Q: What chemical problem does this site pose for a binder?

A: The target, a bAvd-like domain-containing protein from Eubacteriales, offers a helical surface where lysines and acidic residues surround tyrosines and aliphatic side chains. A binder has to cover the nonpolar patches without stranding the nearby charges away from water or a partner.

Q: The target sequence is: MQQEKFKVIGYIRNLINNVDKNLENFPKKDIEIKNRIRNSSYDLLELAYEANTTEDDGIKISIINKCIAKAKIIDFLVNLSYEKQIINNKRYIKFGESIDEIIKYLVGWKKSIKNQ

The starting binder, an antibody Fv, is: VH: DVQLQESGPSLVKPSQTLSLTCSVTGDILTTKIISWIRKFPGNRLEYMGFVYRDRVIDYNPSLKSRISITRDTSKNQYYLDLNSVTTEDTATYYCANNNGSYWGQGTLVTVSA VL: DIVLTQSPATLSVTPGNSVSLSCRASQSVDDYFHWYQQKSHESPRLLIKYTSIWDSGIPSRFSGSGSGTDFTLSINSVETEDFGMYFCQQTEQDSYTFGGGTKLEIK

Predicted starting complex, target first:
């Protein structure tokens, strides 16, 4: 459904903005975690645009699966940041919800292609 | 959609432990957080605590010494234990998922001798 | 704890008119601020999350605004199913707190 792909791109853009605003002040020893979250969020947006501009349904679904994998690694890094007490409950939950919405709409997008 | 249902005793004596169960059904894979909230007489809501995934539990500091929230993933059930209750713990107890998109119906628990 | 003060405590309105409900936090909660509705004999439901984001299925006549310490829930053209209690909540600090509620009733 076009509605699902439009929503997921918007949610990914919001994730990037939240990363820029809310993942500040990582300890120097953990700065690589922050950088990987940021870069992975950019990669996720790039993959979503690539899927959106791809016409072959098989290739489009393969790219959407890569989006899901990228979202899951971002989720892991956010969880790791919380375990290390770098981010507090409010940020951990907000990022978790954002990632869950992204995955929800990526799965819905893939489903809409398979039902064509 | 997700459905939540609270269950447990409606009457508990002072100094006992209040034990409640939240059962989650429907589209359960979308539920990441289970929260416990209670509503006192006079419409005051109090956040009690939550479980996020398997290991993150945050308790209201005023309850931290006597509250426990646990879960059984095989049954999709979440448990609230509140120790050493007093009449001030009389309230309607709710469980809710995520940011409160879905709440259970609530269960009134009266603490009385 | 962050204290949330809702005003007014009771708001009487004729269906079709618009209203605004106010909630003020004792310190900044950034945008970690949410609105709930509870009708008589029903469970609460989330209306607006993070100040201004609709929860799924919420009618567009509801809208949220504000920032920091001052927040508003607006209901354009109140309908008869809208009467009930409205609560604000903050999740900025771990001891999440609710406001005391505003009762929306028919005039």
């Amino acid at each position: 459904m076009q509605q699902e792909k439009f929503k997921v791109i918007g949610y990914i853009r919001n994730l990037i903005n939240n990363v820029d605003k809310n993942l500040e002040n990582f300890p120097k020893k953990d700065i690589e975690i922050k950088n990987r979250i940021r870069n992975s969020s950019y990669d996720l947006l790039e993959l979503a645009y690539e899927a959106n501009t791809t016409e072959d349904d098989g290739i489009k679904i393969s790219i959407i699966n890569k989006c899901i994998a990228k979202a899951k690694i971002i989720d892991f890094l956010v969880n790791l940041s919380y375990e290390k007490q770098i981010i507090n409950n409010k940020r951990y939950i907000k990022f978790g919800e954002s990632i869950d919405e992204i995955i929800k709409y990526l799965v819905g997008w893939k489903k809409s292609i398979k039902n064509q | 959609d997700v459905q939540l249902q609270e269950s447990g005793p409606s009457l508990v004596k002072p100094s006992q432990t209040l034990s409640l169960t939240c059962s989650v059904t429907g589209d359960i894979l979308t539920t990441k957080i289970i929260s416990w909230i209670r509503k006192f007489p006079g419409n005051r809501l109090e956040y009690m605590g939550f479980v996020y995934r398997d290991r993150v539990i945050d308790y209201n500091p005023s309850l931290k010494s006597r509250i426990s929230i646990t879960r059984d993933t095989s049954k999709n059930q979440y448990y609230l234990d509140l120790n050493s209750v007093t009449t001030e713990d009389t309230a309607t107890y709710y469980c809710a998922n995520n940011n409160g998109s879905y709440w259970g119906q609530g269960t009134l628990v009266t603490v009385s001798a | 704890d962050i204290v949330l003060t809702q005003s007014p405590a009771t708001l009487s309105v004729t269906p079709g008119n618009s209203v605004s409900l106010s909630c003020r936090a004792s310190q900044s909660v950034d945008d970690y601020f949410h609105w709930y509705q509870q009708k008589s004999h029903e469970s609460p439901r989330l209306l607006i999350k993070y100040t201004s984001i609709w929860d799924s299925g919420i009618p567009s006549r509801f809208s949220g605004s504000g920032s920091g310490t001052d927040f508003t829930l607006s209901i354009n053209s109140v309908e008869t199913e809208d009467f009930g209690m409205y609560f604000c909540q903050q999740t900025e600090q771990d001891s999440y707190t609710f406001g005391g509620g505003t009762k929306l009733e028919i005039k």

Where do they meet?

A: Numbering runs sequentially along each chain, and residues without a chain label are the target's. Heavy-chain I33 and F50 rest against I93, heavy-chain Y52 and V56 against Y92, and light-chain Y32 against K90 and K94, with salt bridges around them. All structures here are models, so every effect on binding is a prediction, not a measurement. Each step is compared with the baseline, the best design so far.

Q: The first step combines heavy-chain R53Q and N99L with light-chain Y50N. The arginine pairs with D75, the asparagine grazes E97, and the tyrosine lies against K94 and hydrogen-bonds to E97. What happens to predicted affinity?

A: It drops sharply, and the model gives no dependable pose. Giving up both a salt bridge and an aromatic contact may be costly, but the changes cannot be judged separately.

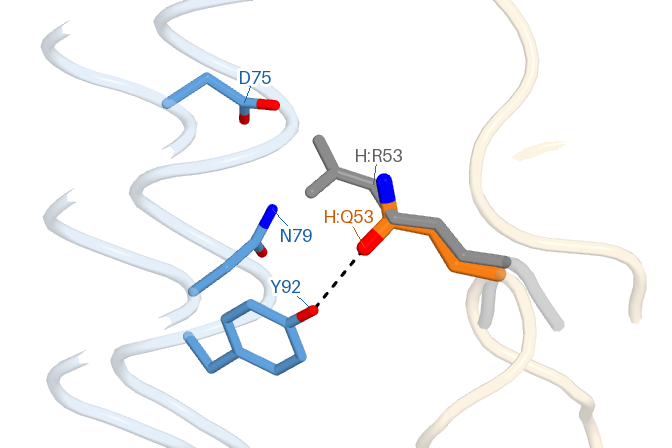
Heavy-chain R53Q near D75, N79 and Y92, with the old side chain gray, the new one orange and target residues blue. Dashes in these pictures mark polar contacts in a single prediction; some don't hold up in repeat predictions, and the text doesn't count them.

Q: Light-chain Y32, in CDR-L1, covers K90 and K94, and light-chain Y50, in CDR-L2, meets K94 and E97. Is binding predicted to improve with Y32F and Y50D?

A: No, it worsens, and the new contacts are uncertain. Aspartate might suit K94, but it removes a ring and could repel E97.

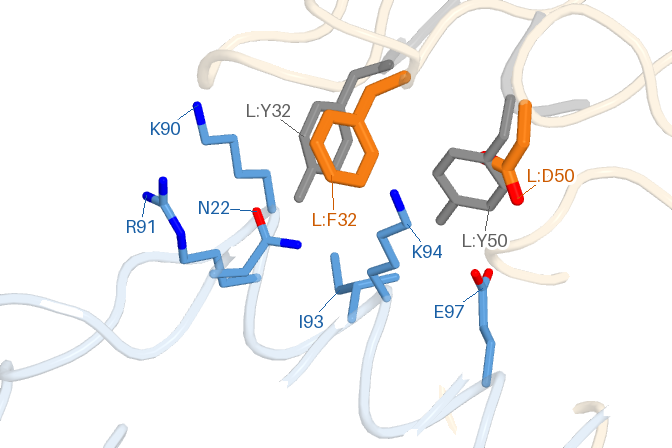
Light-chain Y32F and Y50D, laid onto the earlier pose, near K90, K94 and E97.

Q: Heavy-chain V56, in CDR-H2, nestles against Y82 and Y92. If we swap in V56S, with Y32Q at the light-chain position covering K90 and K94, does the modeled hold differ?

A: Yes, it is far weaker, with no settled pose. Both changes trade nonpolar surface for polar groups, probably a poor match for tyrosine rings and the hydrocarbon stems of lysines.

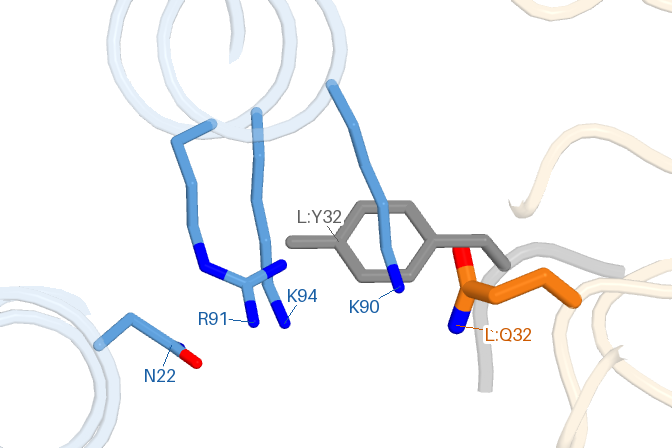
Light-chain Y32Q near K90, R91 and K94.

Q: Heavy-chain I33 sits against I93, and light-chain Y32 and Y50 both touch K94. What do heavy-chain I33V and light-chain Y32R and Y50A do to computed affinity?

A: They reduce it. The placement is unreliable, but two rings disappear and arginine brings positive charge toward the target's lysines, either of which could hurt.

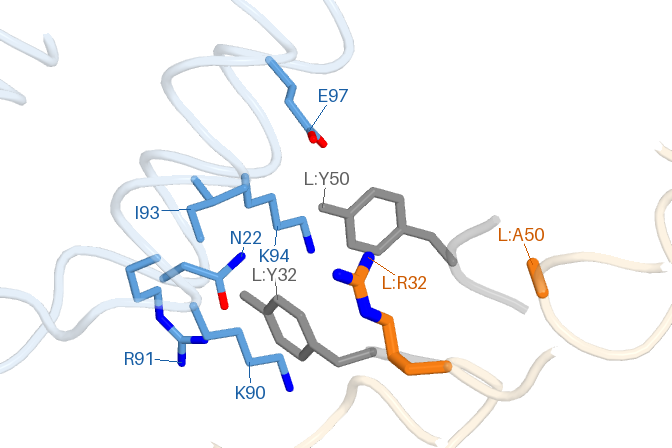
Light-chain Y32R and Y50A near K90, K94 and E97.

Q: Heavy-chain R55 hydrogen-bonds to N79 and pairs with E83, while light-chain Y32 lies along the lysines. Do R55H and Y32E give better predicted binding?

A: No, worse, and without a clear pose. Histidine is shorter and mostly neutral, so it probably cannot keep the salt bridge. Any attraction between glutamate and the lysines does not rescue the pair.

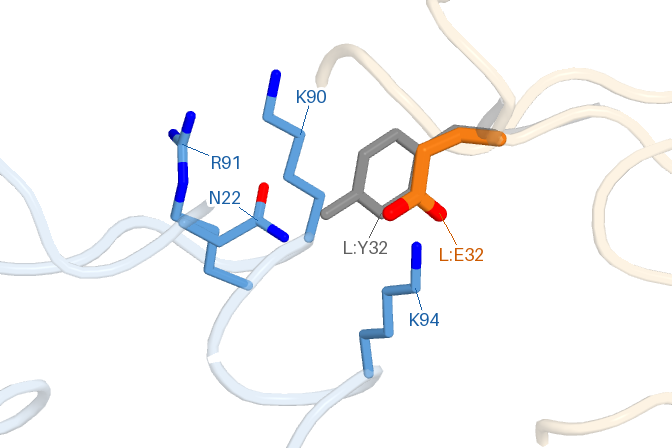
Light-chain Y32E, laid onto the earlier pose, near K90 and K94.

Q: Heavy-chain Y52 touches Y92, heavy-chain V56 touches Y82 and Y92, and light-chain Y50 touches K94 and E97. With Y52W, V56M and Y50W swapped in, does the modeled grip change?

A: Yes, it loosens. All three side chains grow, so crowding is plausible, though the pose is too uncertain to show it.

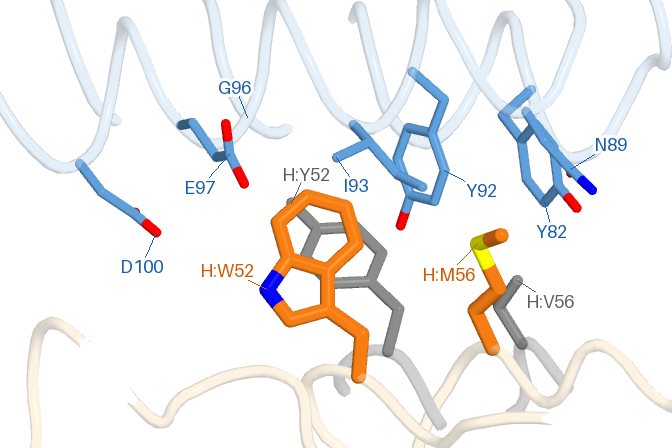
Heavy-chain Y52W and V56M near Y82, Y92 and I93.

Q: Heavy-chain N99, in CDR-H3, only brushes E97, and light-chain Y32 covers K90 and K94. What do N99I and Y32F do to predicted affinity?

A: They raise it, and both enter the baseline. Heavy-chain I99 rests against E97 with a backbone hydrogen bond, while light-chain F32 still covers both lysines, apparently without needing a hydroxyl. Closer contact with E97 may explain the gain, but neither change is tested alone.

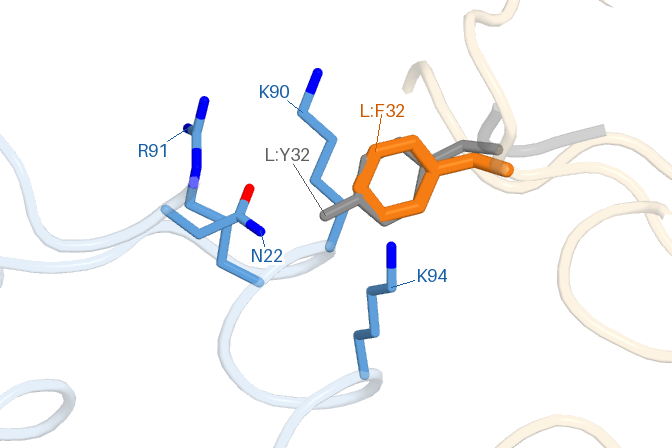
Light-chain Y32F near K90, R91 and K94.

Q: In this baseline, heavy-chain S101 hydrogen-bonds to E97 and light-chain S56 to Y105. Is binding expected to be better with S101G and S56D?

A: No, much worse, and no pose is trustworthy. Glycine loses the hydroxyl and may loosen CDR-H3, while aspartate adds negative charge to a loop facing a partly acidic surface.

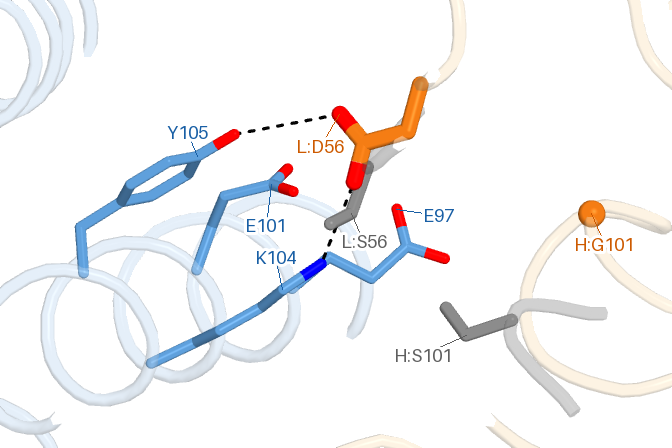
Light-chain S56D and heavy-chain S101G near E97, E101, K104 and Y105.

Q: Light-chain D30, in CDR-L1, has no consistent contact with the target. If we swap in D30E alone, does the predicted hold differ?

A: Yes, it weakens. Yet the longer side chain forms salt bridges with K90 and R91, and heavy-chain Y52 gains contact with I93. These contacts do not explain the loss. Exposed salt bridges often earn little, because water already satisfies the charges.

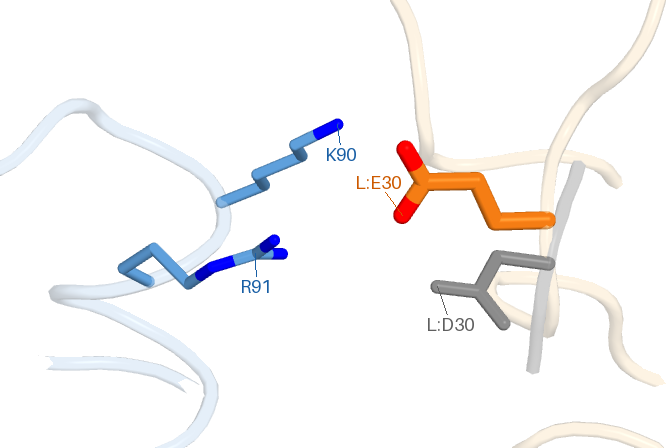
Light-chain D30E near K90 and R91.

Q: Heavy-chain I33 now just skims I93, heavy-chain Y52 leans on Y92, and light-chain D31 pairs with K94. What do I33E, Y52V and D31K do to computed affinity?

A: They reduce it greatly, leaving the pose unresolved. An acid beside nonpolar I93 and a lysine facing K94 are both likely liabilities, so this says little about the valine.

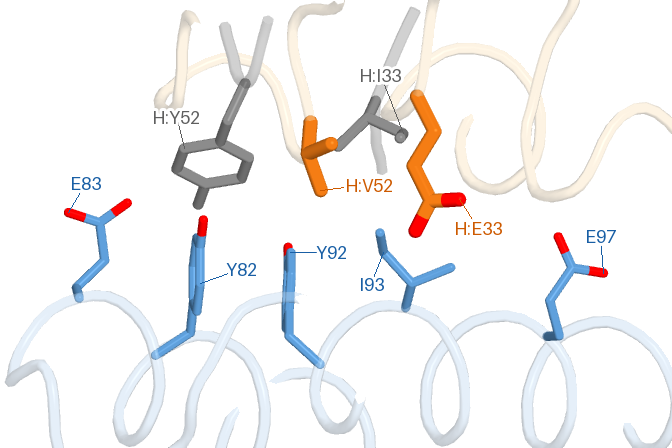
Heavy-chain Y52V and I33E, laid onto the earlier pose, near Y92, I93 and E97.

Q: Light-chain I53, in CDR-L2, lightly touches Y11 and N14. Does I53K improve predicted binding?

A: No, it worsens it. The lysine only grazes N14 and finds no acidic partner. Elsewhere, heavy-chain I33 reaches Y92, light-chain Y50 hydrogen-bonds to the K94 backbone and light-chain S56 meets K104, but light-chain E92 stops packing against K90. The unpaired charge may cost something, though these mixed shifts give no clear cause.

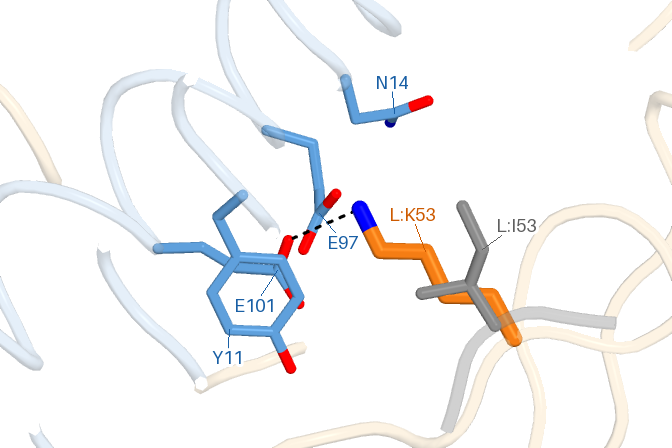
Light-chain I53K near Y11, N14, E97 and E101.

Q: Heavy-chain K32 pairs with D75 in the baseline, and the light-chain framework residue K49 pairs with E101. If we swap in K32V and K49V, does the modeled hold change?

A: Yes, it is much weaker, and the binder has no reliable position. Valine can replace neither salt bridge, which suggests that at least one of these lysines matters.

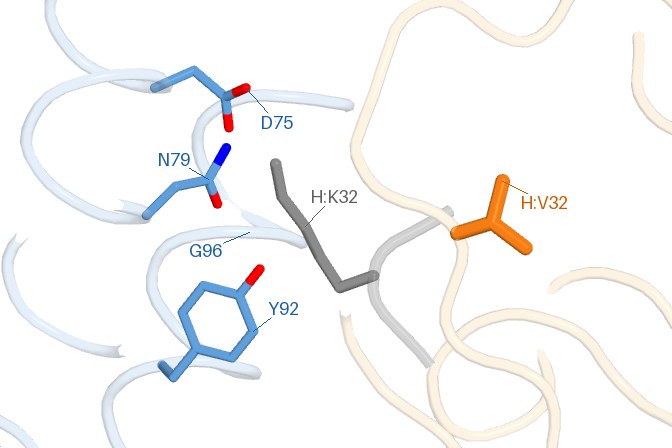
Heavy-chain K32V, laid onto the earlier pose, near D75, N79 and Y92.

Q: Heavy-chain K32 has that D75 pairing, heavy-chain R53 now lacks a regular partner, and light-chain Y50 lies against K94. What do K32L, R53K and Y50F do to predicted affinity?

A: They cut it steeply, with the contacts left in doubt. The latter two changes are conservative, so suspicion falls again on losing the heavy-chain lysine, though nothing isolates it.

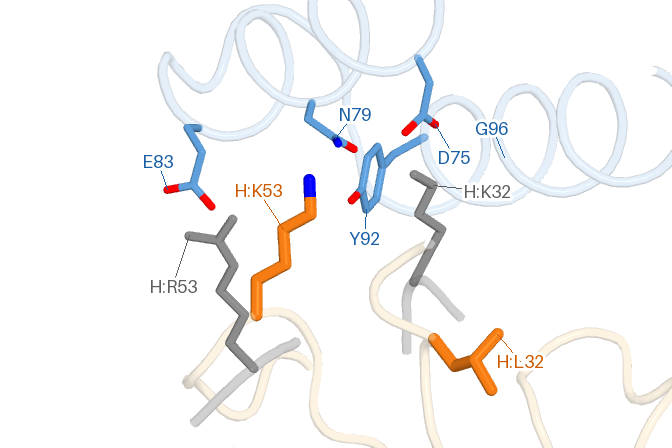
Heavy-chain R53K and K32L, laid onto the earlier pose, near D75, E83 and Y92.

Q: Heavy-chain R53 has no lasting contact, and heavy-chain R55 now only brushes Y82 and E83. Is binding computed to be better with R53Y and R55N?

A: No, far worse, with no convincing pose. Such faint starting contacts do not account for that. The arginines may support CDR-H2 or attract the target's acids from a distance.

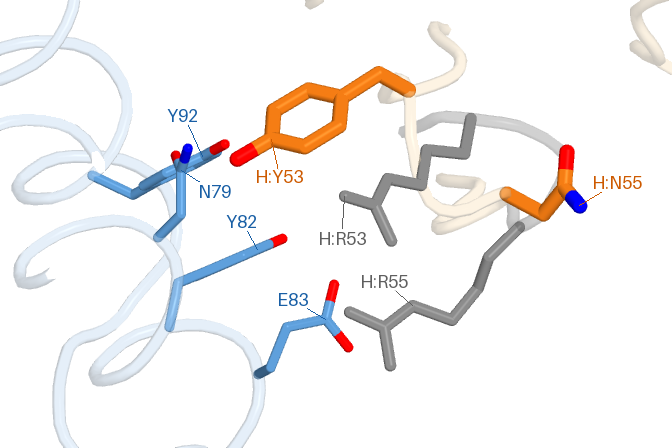
Heavy-chain R55N and R53Y, laid onto the earlier pose, near N79, Y82 and E83.

Q: Heavy-chain Y52, in CDR-H2, presses against Y92. If we swap in Y52S alone, is the predicted hold any different?

A: Yes, it is stronger, and Y52S joins the baseline. Serine still touches Y92 and now hydrogen-bonds to it. The binder shifts, giving D100 a backbone hydrogen bond with heavy-chain K32 and a salt bridge with heavy-chain R53. However, heavy-chain I57 leaves N89, and heavy-chain D54 comes near the like charge of D75. A small hydroxyl-bearing side chain may let the loop seat better, something the earlier tryptophan and valine do not offer, though both came with other changes.

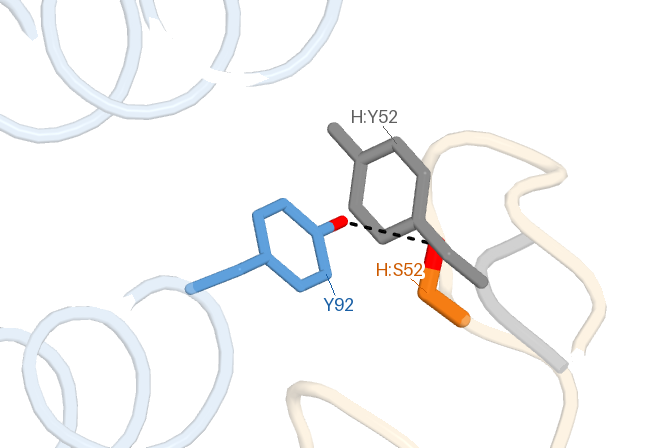
Heavy-chain Y52S beside Y92, with the old binder laid onto the new pose.

Q: Heavy-chain T31 skims D100, while heavy-chain I33 and light-chain Y96, in CDR-L3, both sit against I93. What do T31R, I33L and Y96W do to predicted affinity?

A: They raise it, and all three are kept. The leucine contacts both Y92 and I93, the tryptophan stays on I93, and the arginine finds no steady partner. The pose moves again: heavy-chain I57 regains N89, heavy-chain Y102 meets K104 and light-chain K49 rests on E97, while heavy-chain K32 loses its contacts with Y92, G96 and the backbone hydrogen bond to D100. Better nonpolar fit around I93 is plausible, but no single change can take the credit.

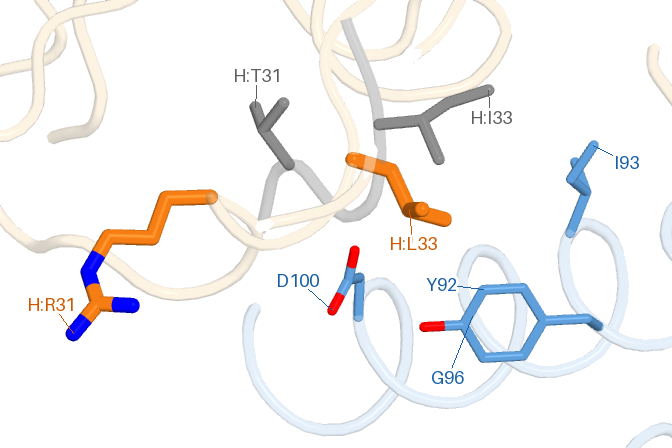
Heavy-chain T31R and I33L near Y92, I93, G96 and D100.

Q: Which design is best overall?

A: This one, carrying heavy-chain T31R, I33L, Y52S and N99I and light-chain Y32F and Y96W: VH: DVQLQESGPSLVKPSQTLSLTCSVTGDILTRKLISWIRKFPGNRLEYMGFVSRDRVIDYNPSLKSRISITRDTSKNQYYLDLNSVTTEDTATYYCANNIGSYWGQGTLVTVSA VL: DIVLTQSPATLSVTPGNSVSLSCRASQSVDDFFHWYQQKSHESPRLLIKYTSIWDSGIPSRFSGSGSGTDFTLSINSVETEDFGMYFCQQTEQDSWTFGGGTKLEIK

It is predicted to bind far better than the start, with moderate confidence in the modeled interface.

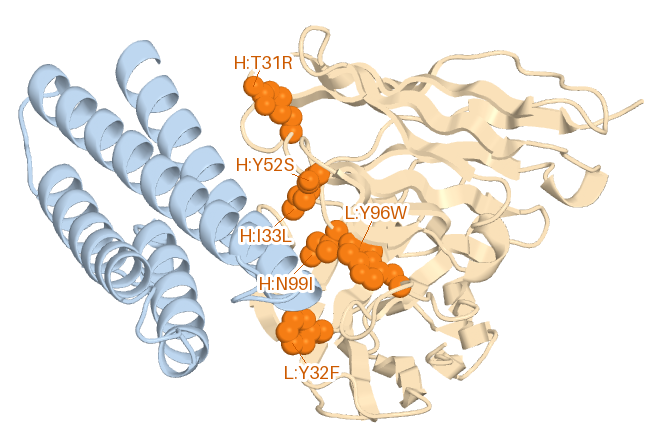
The whole final complex, with the target pale blue, the binder pale orange and side chains that differ from the start as orange spheres.

Q: What does this target want from a binder?

A: The predictions favor nonpolar cover for Y92 and I93, supplied by heavy-chain L33, F50 and I57 and light-chain W96, with a small serine at heavy-chain position 52. Heavy-chain L29 covers I103 and V107, and heavy-chain N98 and I99 sit against E97.

They also favor aromatic rings along K90 and K94, from light-chain F32 and Y50, backed by opposite charges: light-chain D31 for K94, light-chain E92 for K90, and light-chain K49 for E97 and E101. Light-chain D55 remains near those same two acids, an untested possible weakness.

They disfavor combinations that replace those rings with polar residues, put a charge beside I93, or strip positive charge from heavy-chain positions 32, 53 and 55, although grouped changes leave the individual blame uncertain. Nor do they reward every added charge at the rim, even one that forms new salt bridges.